The target is a bacterial N-acetyltransferase domain-containing protein.

Target sequence: MQIECCTEEHIEICASLLSQVYAEPEYGENWKDTDACSYLKRFYKIEPTGCFVAIKNKEIIGAIFSYSYPWQAETLIYIQELFVSVKYRNMGIAKSLLNSLGNGKTVRAWLVANDNTSASGFYKKMGFKKNSSYKLNSGQINT

Starting nanobody, numbered sequentially along the chain: EVQLVESGGGVVQPGGSLRLSCVASRIKDPLKYMAWYRQTPGNQRDWLATILLSGTAFYADSVKGRFTVSRDNAKNTVYLQMNSLRPEDTALYYCRDPIDGYWGQGTLVTVSS

Predicted structure:
């Protein structure tokens, strides 16, 4: 298994993987592959250098899509997506993808994860803590 | 190592059709990913389409609706059906495993009136 920088020709494959992973019962999502592709392309274009793929036996088995931004005197990383093929879970692949961020330096990162999934337990093991002061809000913008 | 050979190129008039083939040899199992690219003189190779083992396909915006990729896993072959061809489709066409495939010689498509 090796971690590589994501390239444009990887994005469609990553999109298919994202659709498969998030269709699992714990997530219950229904992504068309083309919608997943548009989604990942958007975040890839924001910061290609924040995107990595895990490869084993000529197969993409995981990916991370992130971008950075200035916050006061530091640079923070937002993790937009981190997903791993069901077949390769519990093999340290998600940890390896996460550790590819930050260019070998300790960096502060944040994300939103569904508490009803295994993702919450993974991030806790990686040392992430829930932020008690901020809540996720959603709504509609009328046009 | 896996060897991919493109074929089926030729000369056609605008509005015409061609079907390209990409045959894989020296493999035991069907390739998981196959992609088509093209290159015009003086430019980088452009991605056109990718097909997964499942048959799911993705296309560049420039060719959506005109090009269709398909595969026959029993023959280890991937096809690119090109319809409604335009002069700007004139290029050298390649197939490749997008993960780590080598570039072949390609197959030339010329669209001219």
């Amino acid at each position: 298994m090796q971690i590589e920088c994501c390239t444009e020709e990887h994005i469609e494959i990553c999109a298919s993987l994202l659709s498969q992973v998030y269709a699992e019962p714990e997530y219950g999502e229904n992504w068309k592959d083309t919608d997943a592709c548009s989604y990942l392309k958007r975040f890839y274009k924001i910061e290609p250098t924040g995107c990595f793929v895990a490869i084993k036996n000529k197969e993409i088995i995981g990916a991370i899509f992130s971008y950075s931004y200035p916050w006061q005197a530091e640079t923070l990383i937002y993790i937009q997506e981190l997903f791993v093929s069901v077949k390769y879970r519990n093999m340290g692949i998600a940890k390896s993808l996460l550790n590819s961020l930050g260019n070998g330096k300790t960096v502060r990162a944040w994300l939103v994860a569904n508490d009803n999934t295994s993702a919450s337990g993974f991030y806790k093991k990686m040392g992430f803590k829930k932020n008690s002061s901020y809540k996720l809000n959603s709504g509609q913008i009328n046009t | 190592e896996v060897q991919l050979v493109e074929s089926g190129g030729g000369v056609v008039q605008p509005g015409g059709s061609l079907r390209l083939s990409c045959v894989a040899s020296r493999i035991k199992d069907p390739l998981k990913y196959m992609a088509w690219y093209r290159q015009t003189p003086g430019n980088q190779r452009d991605w056109l389409a990718t097909i997964l083992l499942s048959g799911t396909a993705f296309y560049a915006d420039s060719v959506k609706g005109r090009f269709t990729v398909s595969r026959d896993n029993a023959k280890n072959t991937v096809y690119l059906q090109m319809n409604s061809l335009r002069p700007e489709d004139t290029a050298l066409y390649y197939c490749r495993d997008p993960i780590d495939g080598y570039w072949g010689q390609g197959t030339l498509v010329t669209v001219s009136s």

None of these binders has been made or assayed, so all structures and binding effects are predictions.

Carrying L52->T + F58->H + R96->K, the binder is predicted to bind worse than the starting nanobody, which remains the working design. Neither can be placed reliably on the target, so contacts cannot explain the effect of these CDR2 and CDR3 mutations.

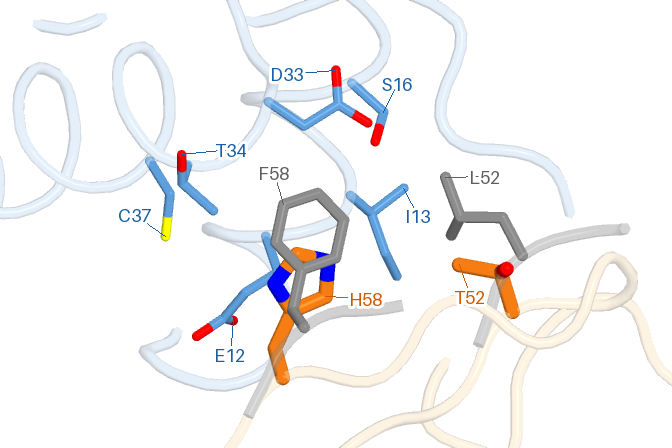
F58->H and L52->T near target E12, S16 and D33, with old side chains gray, new ones orange and target residues blue. Throughout, dashed lines are the polar contacts of just the one model drawn; the discussion ignores those that don't recur across predictions.

Predicted affinity for Y33->N + F58->W is compromised. This candidate removes a ring from CDR1 and enlarges one in CDR2, but its placement is too uncertain to say why it loses.

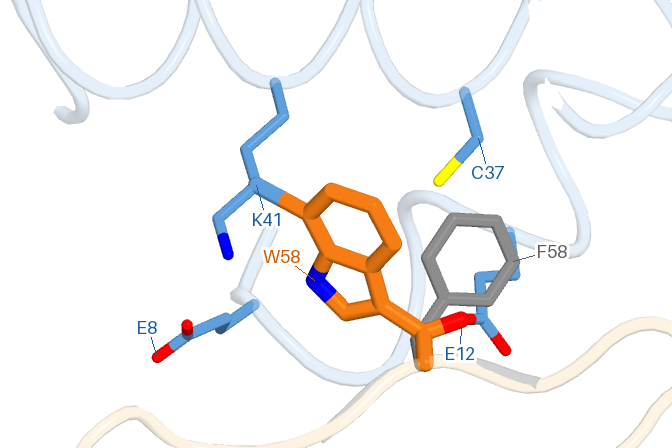
F58->W near target E12, C37 and K41, with the old binder laid onto the new pose.

With Y33->W + T56->K, the binder is expected to bind less tightly. CDR1 gains bulk and CDR2 a positive charge, still without a dependable binding mode to interpret.

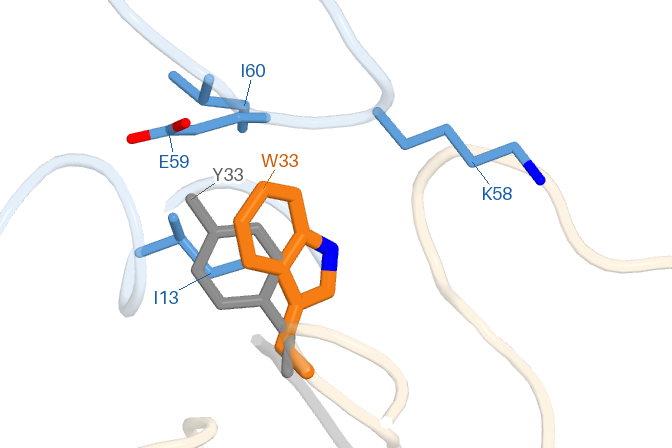
Y33->W near target I13, E59 and I60.

The D29->E + T56->K variant is predicted to bind more strongly and becomes the working design. It has a defined position on the target, where K56 in CDR2 lies against target D33 and forms a salt bridge with it. Lysine offers reach and charge that threonine lacks, while E29 in CDR1 makes no consistent contact. The bridge is a plausible source of the gain, but the same lysine was in the previous, losing candidate, and neither mutation is tested alone.

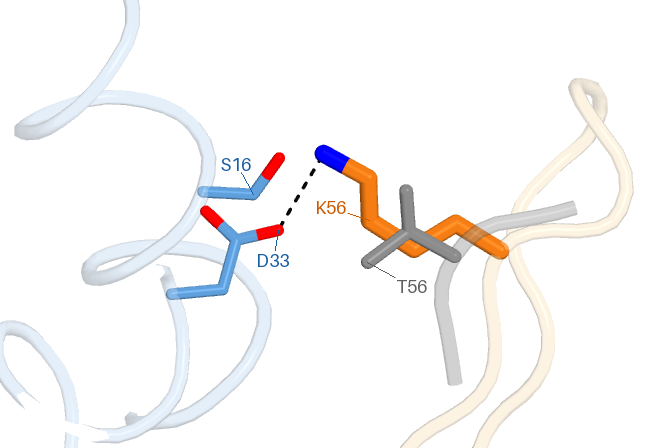
T56->K near target S16 and D33.

As far as modelled binding goes, K32->Y + D100->E is highly detrimental. In the working design, K32 in CDR1 forms a salt bridge with target E59, and D100 in CDR3 forms another with target K58. Tyrosine removes one charge and glutamate moves the other outward, which may spoil the match to these adjacent, opposite charges. The candidate no longer docks convincingly.

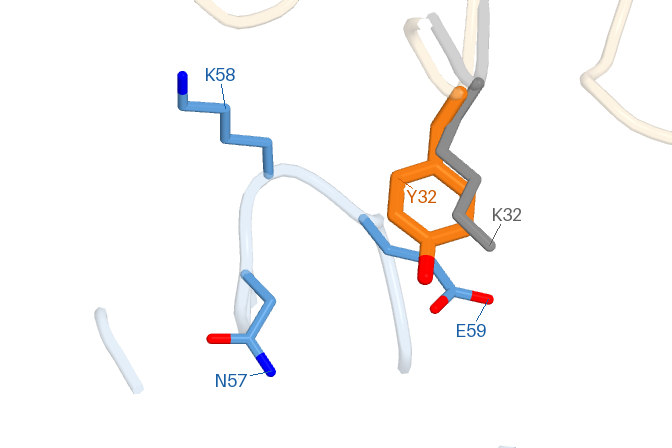
K32->Y near target N57, K58 and E59.

The binder with F58->H + D97->Y + I99->M should, by prediction, bind far less avidly than the working design. Binder F58 normally rests on target E12 and D33. In CDR3, D97 only grazes target K58, while I99 nestles against target I55, K58 and I60. Flexible methionine may suit that largely hydrophobic patch less well than branched isoleucine, but with three mutations and no reliable placement, the cause stays open.

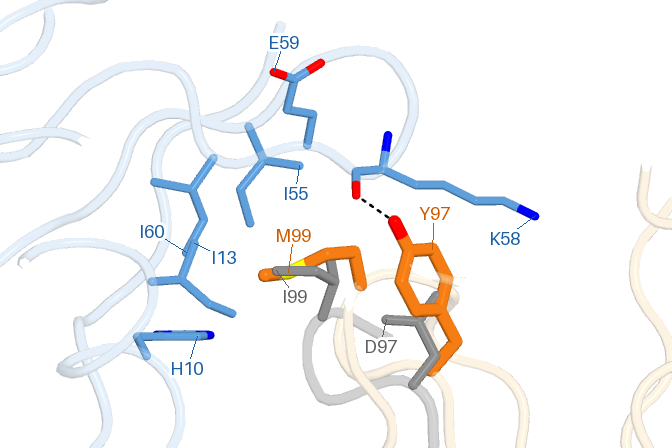
I99->M and D97->Y near target I55, K58 and I60.

Carrying Y33->L + R96->Y + I99->W, the binder is computed to bind far worse, and its position becomes uncertain. In the working design, Y33 lies against target I13 and E59 and hydrogen-bonds to the backbone of target I60, while R96 forms a salt bridge with target E9. Leucine cannot supply that hydrogen bond, tyrosine cannot supply the charge, and tryptophan may crowd the patch that binder I99 occupies.

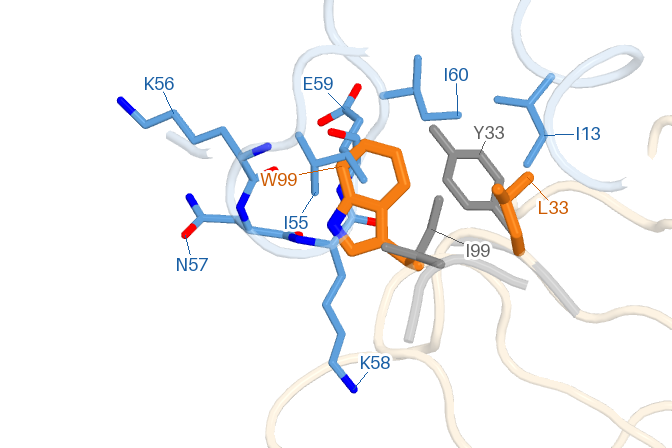
I99->W and Y33->L near target I13, I55 and I60, with the variant laid onto the working design's pose.

Computed affinity for Y33->L + I99->L + D100->E is severely compromised. The two CDR3 mutations look conservative, yet both reshape side chains that touch target K58, and leucine at binder position 33 again lacks the hydroxyl to bond with target I60. No trustworthy complex emerges, so retaining binder R96 and a residue of similar size at 99 is not enough here.

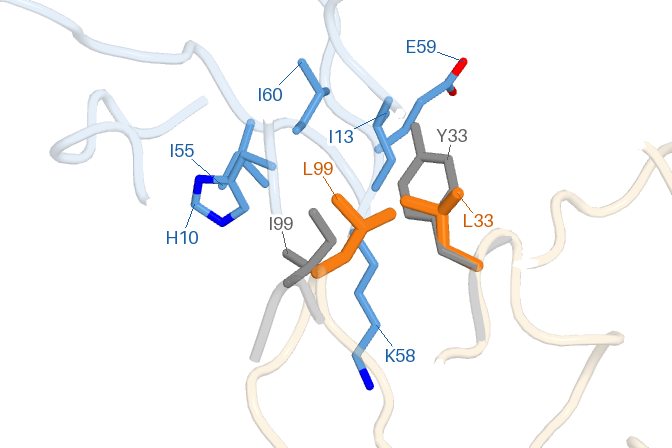
I99->L and Y33->L near target I13, I55 and I60, with the variant superimposed on the working design's pose.

With Y33->E + F58->M, the binder is expected to bind much less tightly. Both mutations remove contacting rings, and the candidate finds no clear seat on the target. Glutamate would put a negative charge beside target E59 and hydrophobic I13, a likely mismatch, though methionine's share of the loss is unknown.

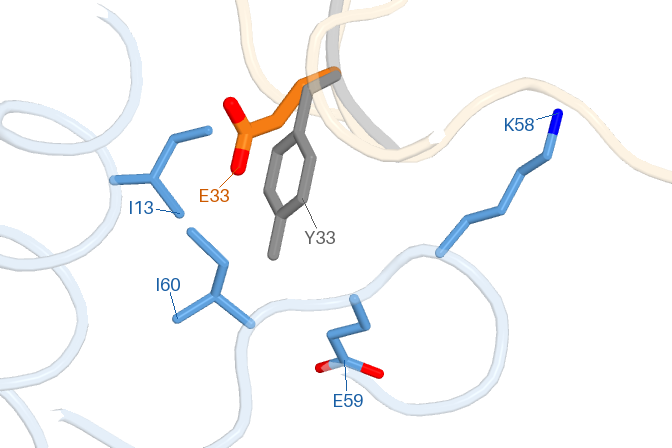
Y33->E near target I13, E59 and I60, with the variant overlaid on the working design's pose.

The L52->R + F58->Y variant is modelled as binding far less strongly. Binder L52 only brushes target I13 and S16, and arginine brings a long, charged chain to that uncharged spot. Tyrosine adds a hydroxyl to the ring that meets target E12 and D33. Either could disturb the fit of CDR2, but the new contacts cannot be assigned.

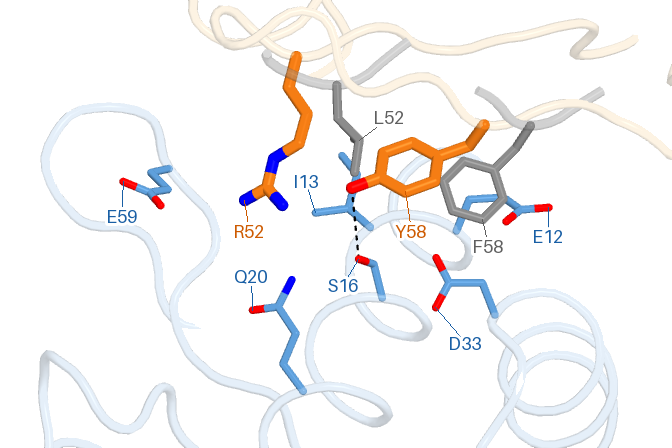
F58->Y and L52->R near target E12, I13, S16 and D33.

For predicted binding, K56->G + F58->Y + D100->H is strongly detrimental. Glycine removes the side chain that pairs with target D33, and histidine removes the negative charge that pairs with target K58. Giving up two salt bridges could explain why the binding mode becomes unclear, although the recurring F58->Y may also contribute.

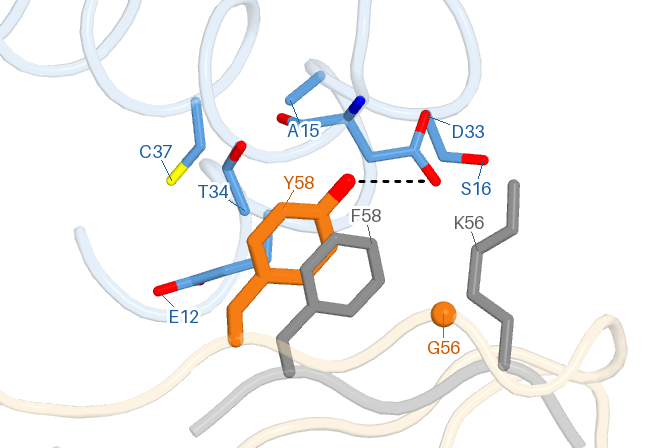
F58->Y and K56->G near target E12, S16 and D33.

The binder with L52->I + D100->E is expected to bind less avidly than the working design. It still docks, but I52 only skims target S16 and no longer reaches I13. Binder E100 stays against target K58 without the salt bridge, and added packing of binder R96 on target E9 does not make up the difference. This suggests that side-chain length matters as well as charge at position 100, though the mutation is not isolated.

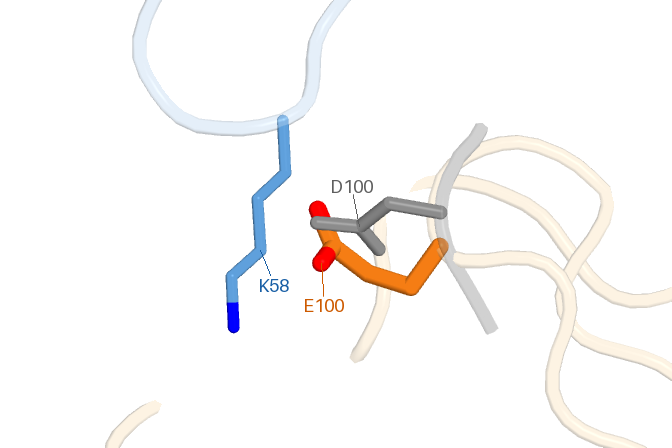
D100->E beside target K58.

Carrying Y33->Q + L52->V + F58->P, the binder is predicted to bind much worse and cannot be positioned with confidence. Glutamine gives up the ring that covers target I13 and E59, and valine shortens a side chain whose contact is already marginal. Proline replaces the ring on target E12 and D33 and may also distort the CDR2 backbone.

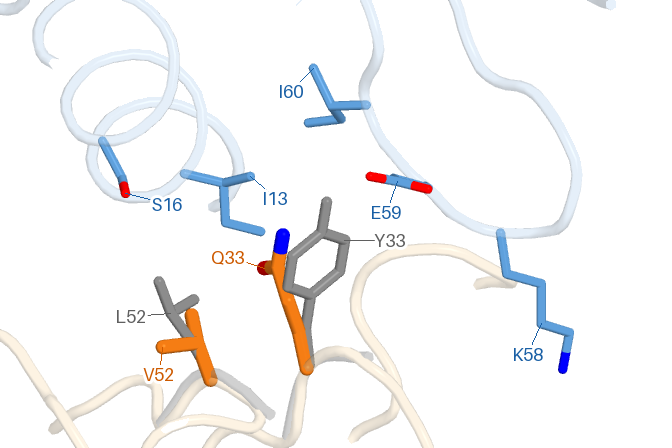
Y33->Q and L52->V near target I13, S16 and E59, with the variant laid onto the working design's pose.

Modelled affinity for P98->E + I99->R is greatly compromised. P98 in CDR3 sits on target E9, so glutamate would bring like charges together. Arginine at binder position 99 would similarly face target K58, along with hydrophobic I55 and I60. Repulsion is a reasonable inference, though there is no reliable complex to confirm it.

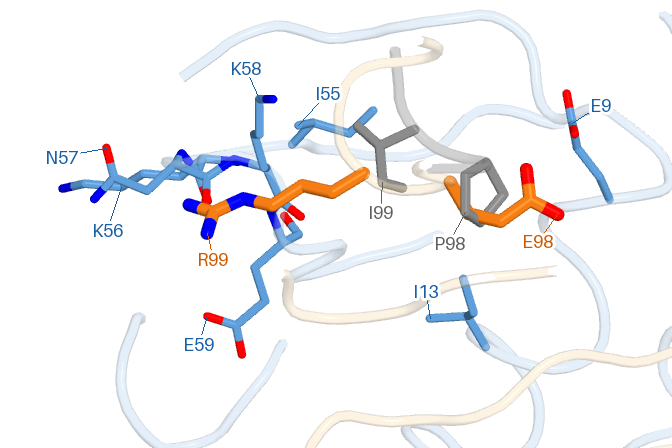
I99->R and P98->E near target E9, I55 and K58, with the variant overlaid on the working design's pose.

With L52->W + S54->N + F58->L, the binder is expected to bind much more tightly, and all three CDR2 mutations enter the working design. W52 packs against target S16, which leucine hardly reached. The smaller L58 keeps contact with target D33 but leaves E12, and N54 has no stable partner.

Elsewhere, binder K56 gains a hydrogen bond to target S16 and keeps its salt bridge to D33 while losing its packing there. Binder K32 now lies against target K58 and binder R96 against target E9, although framework Y37 loses its hydrogen bond to E9. More bulk at 52 with less at 58 may let the loops settle better, but no single mutation can take the credit.

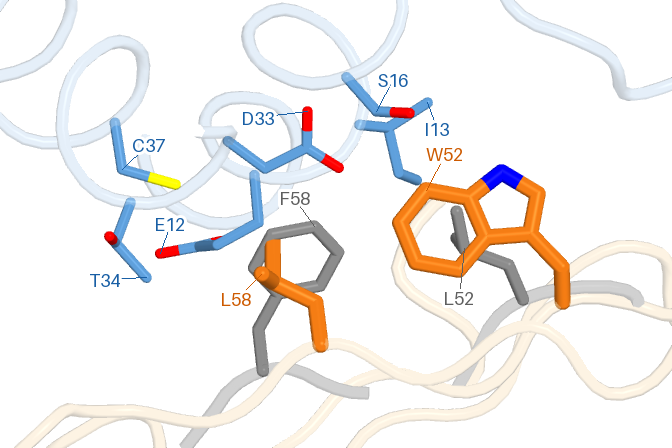
F58->L and L52->W near target E12, S16 and D33.

The best design overall carries D29->E + L52->W + S54->N + T56->K + F58->L. It has a confidently modelled interface and is predicted to bind far better than the starting nanobody.

Final sequence: EVQLVESGGGVVQPGGSLRLSCVASRIKEPLKYMAWYRQTPGNQRDWLATIWLNGKALYADSVKGRFTVSRDNAKNTVYLQMNSLRPEDTALYYCRDPIDGYWGQGTLVTVSS

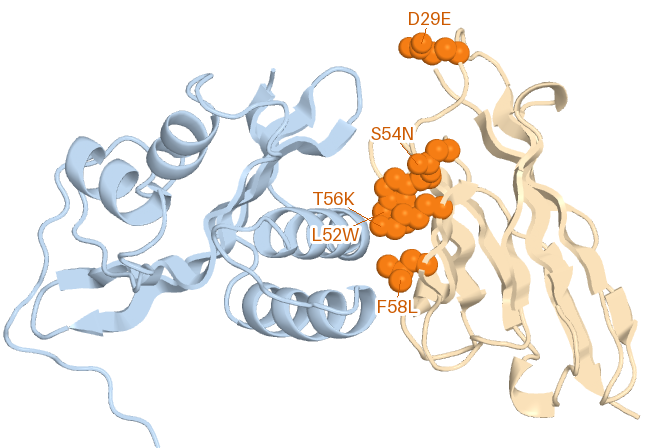
The whole final complex, with the target pale blue, the binder pale orange and side chains that differ from the start as orange spheres.

The predictions favor a binder that combines hydrophobic packing with well-placed charges. The packing comes from tyrosine at 33, covering target I13 and E59 and bonding to the I60 backbone, proline at 98 on target E9 and I13, and isoleucine at 99 on target I55, K58 and I60. The favored charges are lysine at 56 for target D33, arginine at 96 for target E9 and aspartate at 100 for target K58, with lysine at 32 reaching the backbone of target N57. In CDR2, the preferred combination has tryptophan at 52 over target S16 and leucine at 58 beside target D33. The framework contributes too, with Y37 and W103 on target E9 and W47 on target E12.

The predictions argue against replacing binder Y33 or I99, removing or lengthening the salt-bridging side chains, and facing target E9, K58 or E59 with a like charge. Every candidate combines mutations, so each of these preferences is inferred from combinations.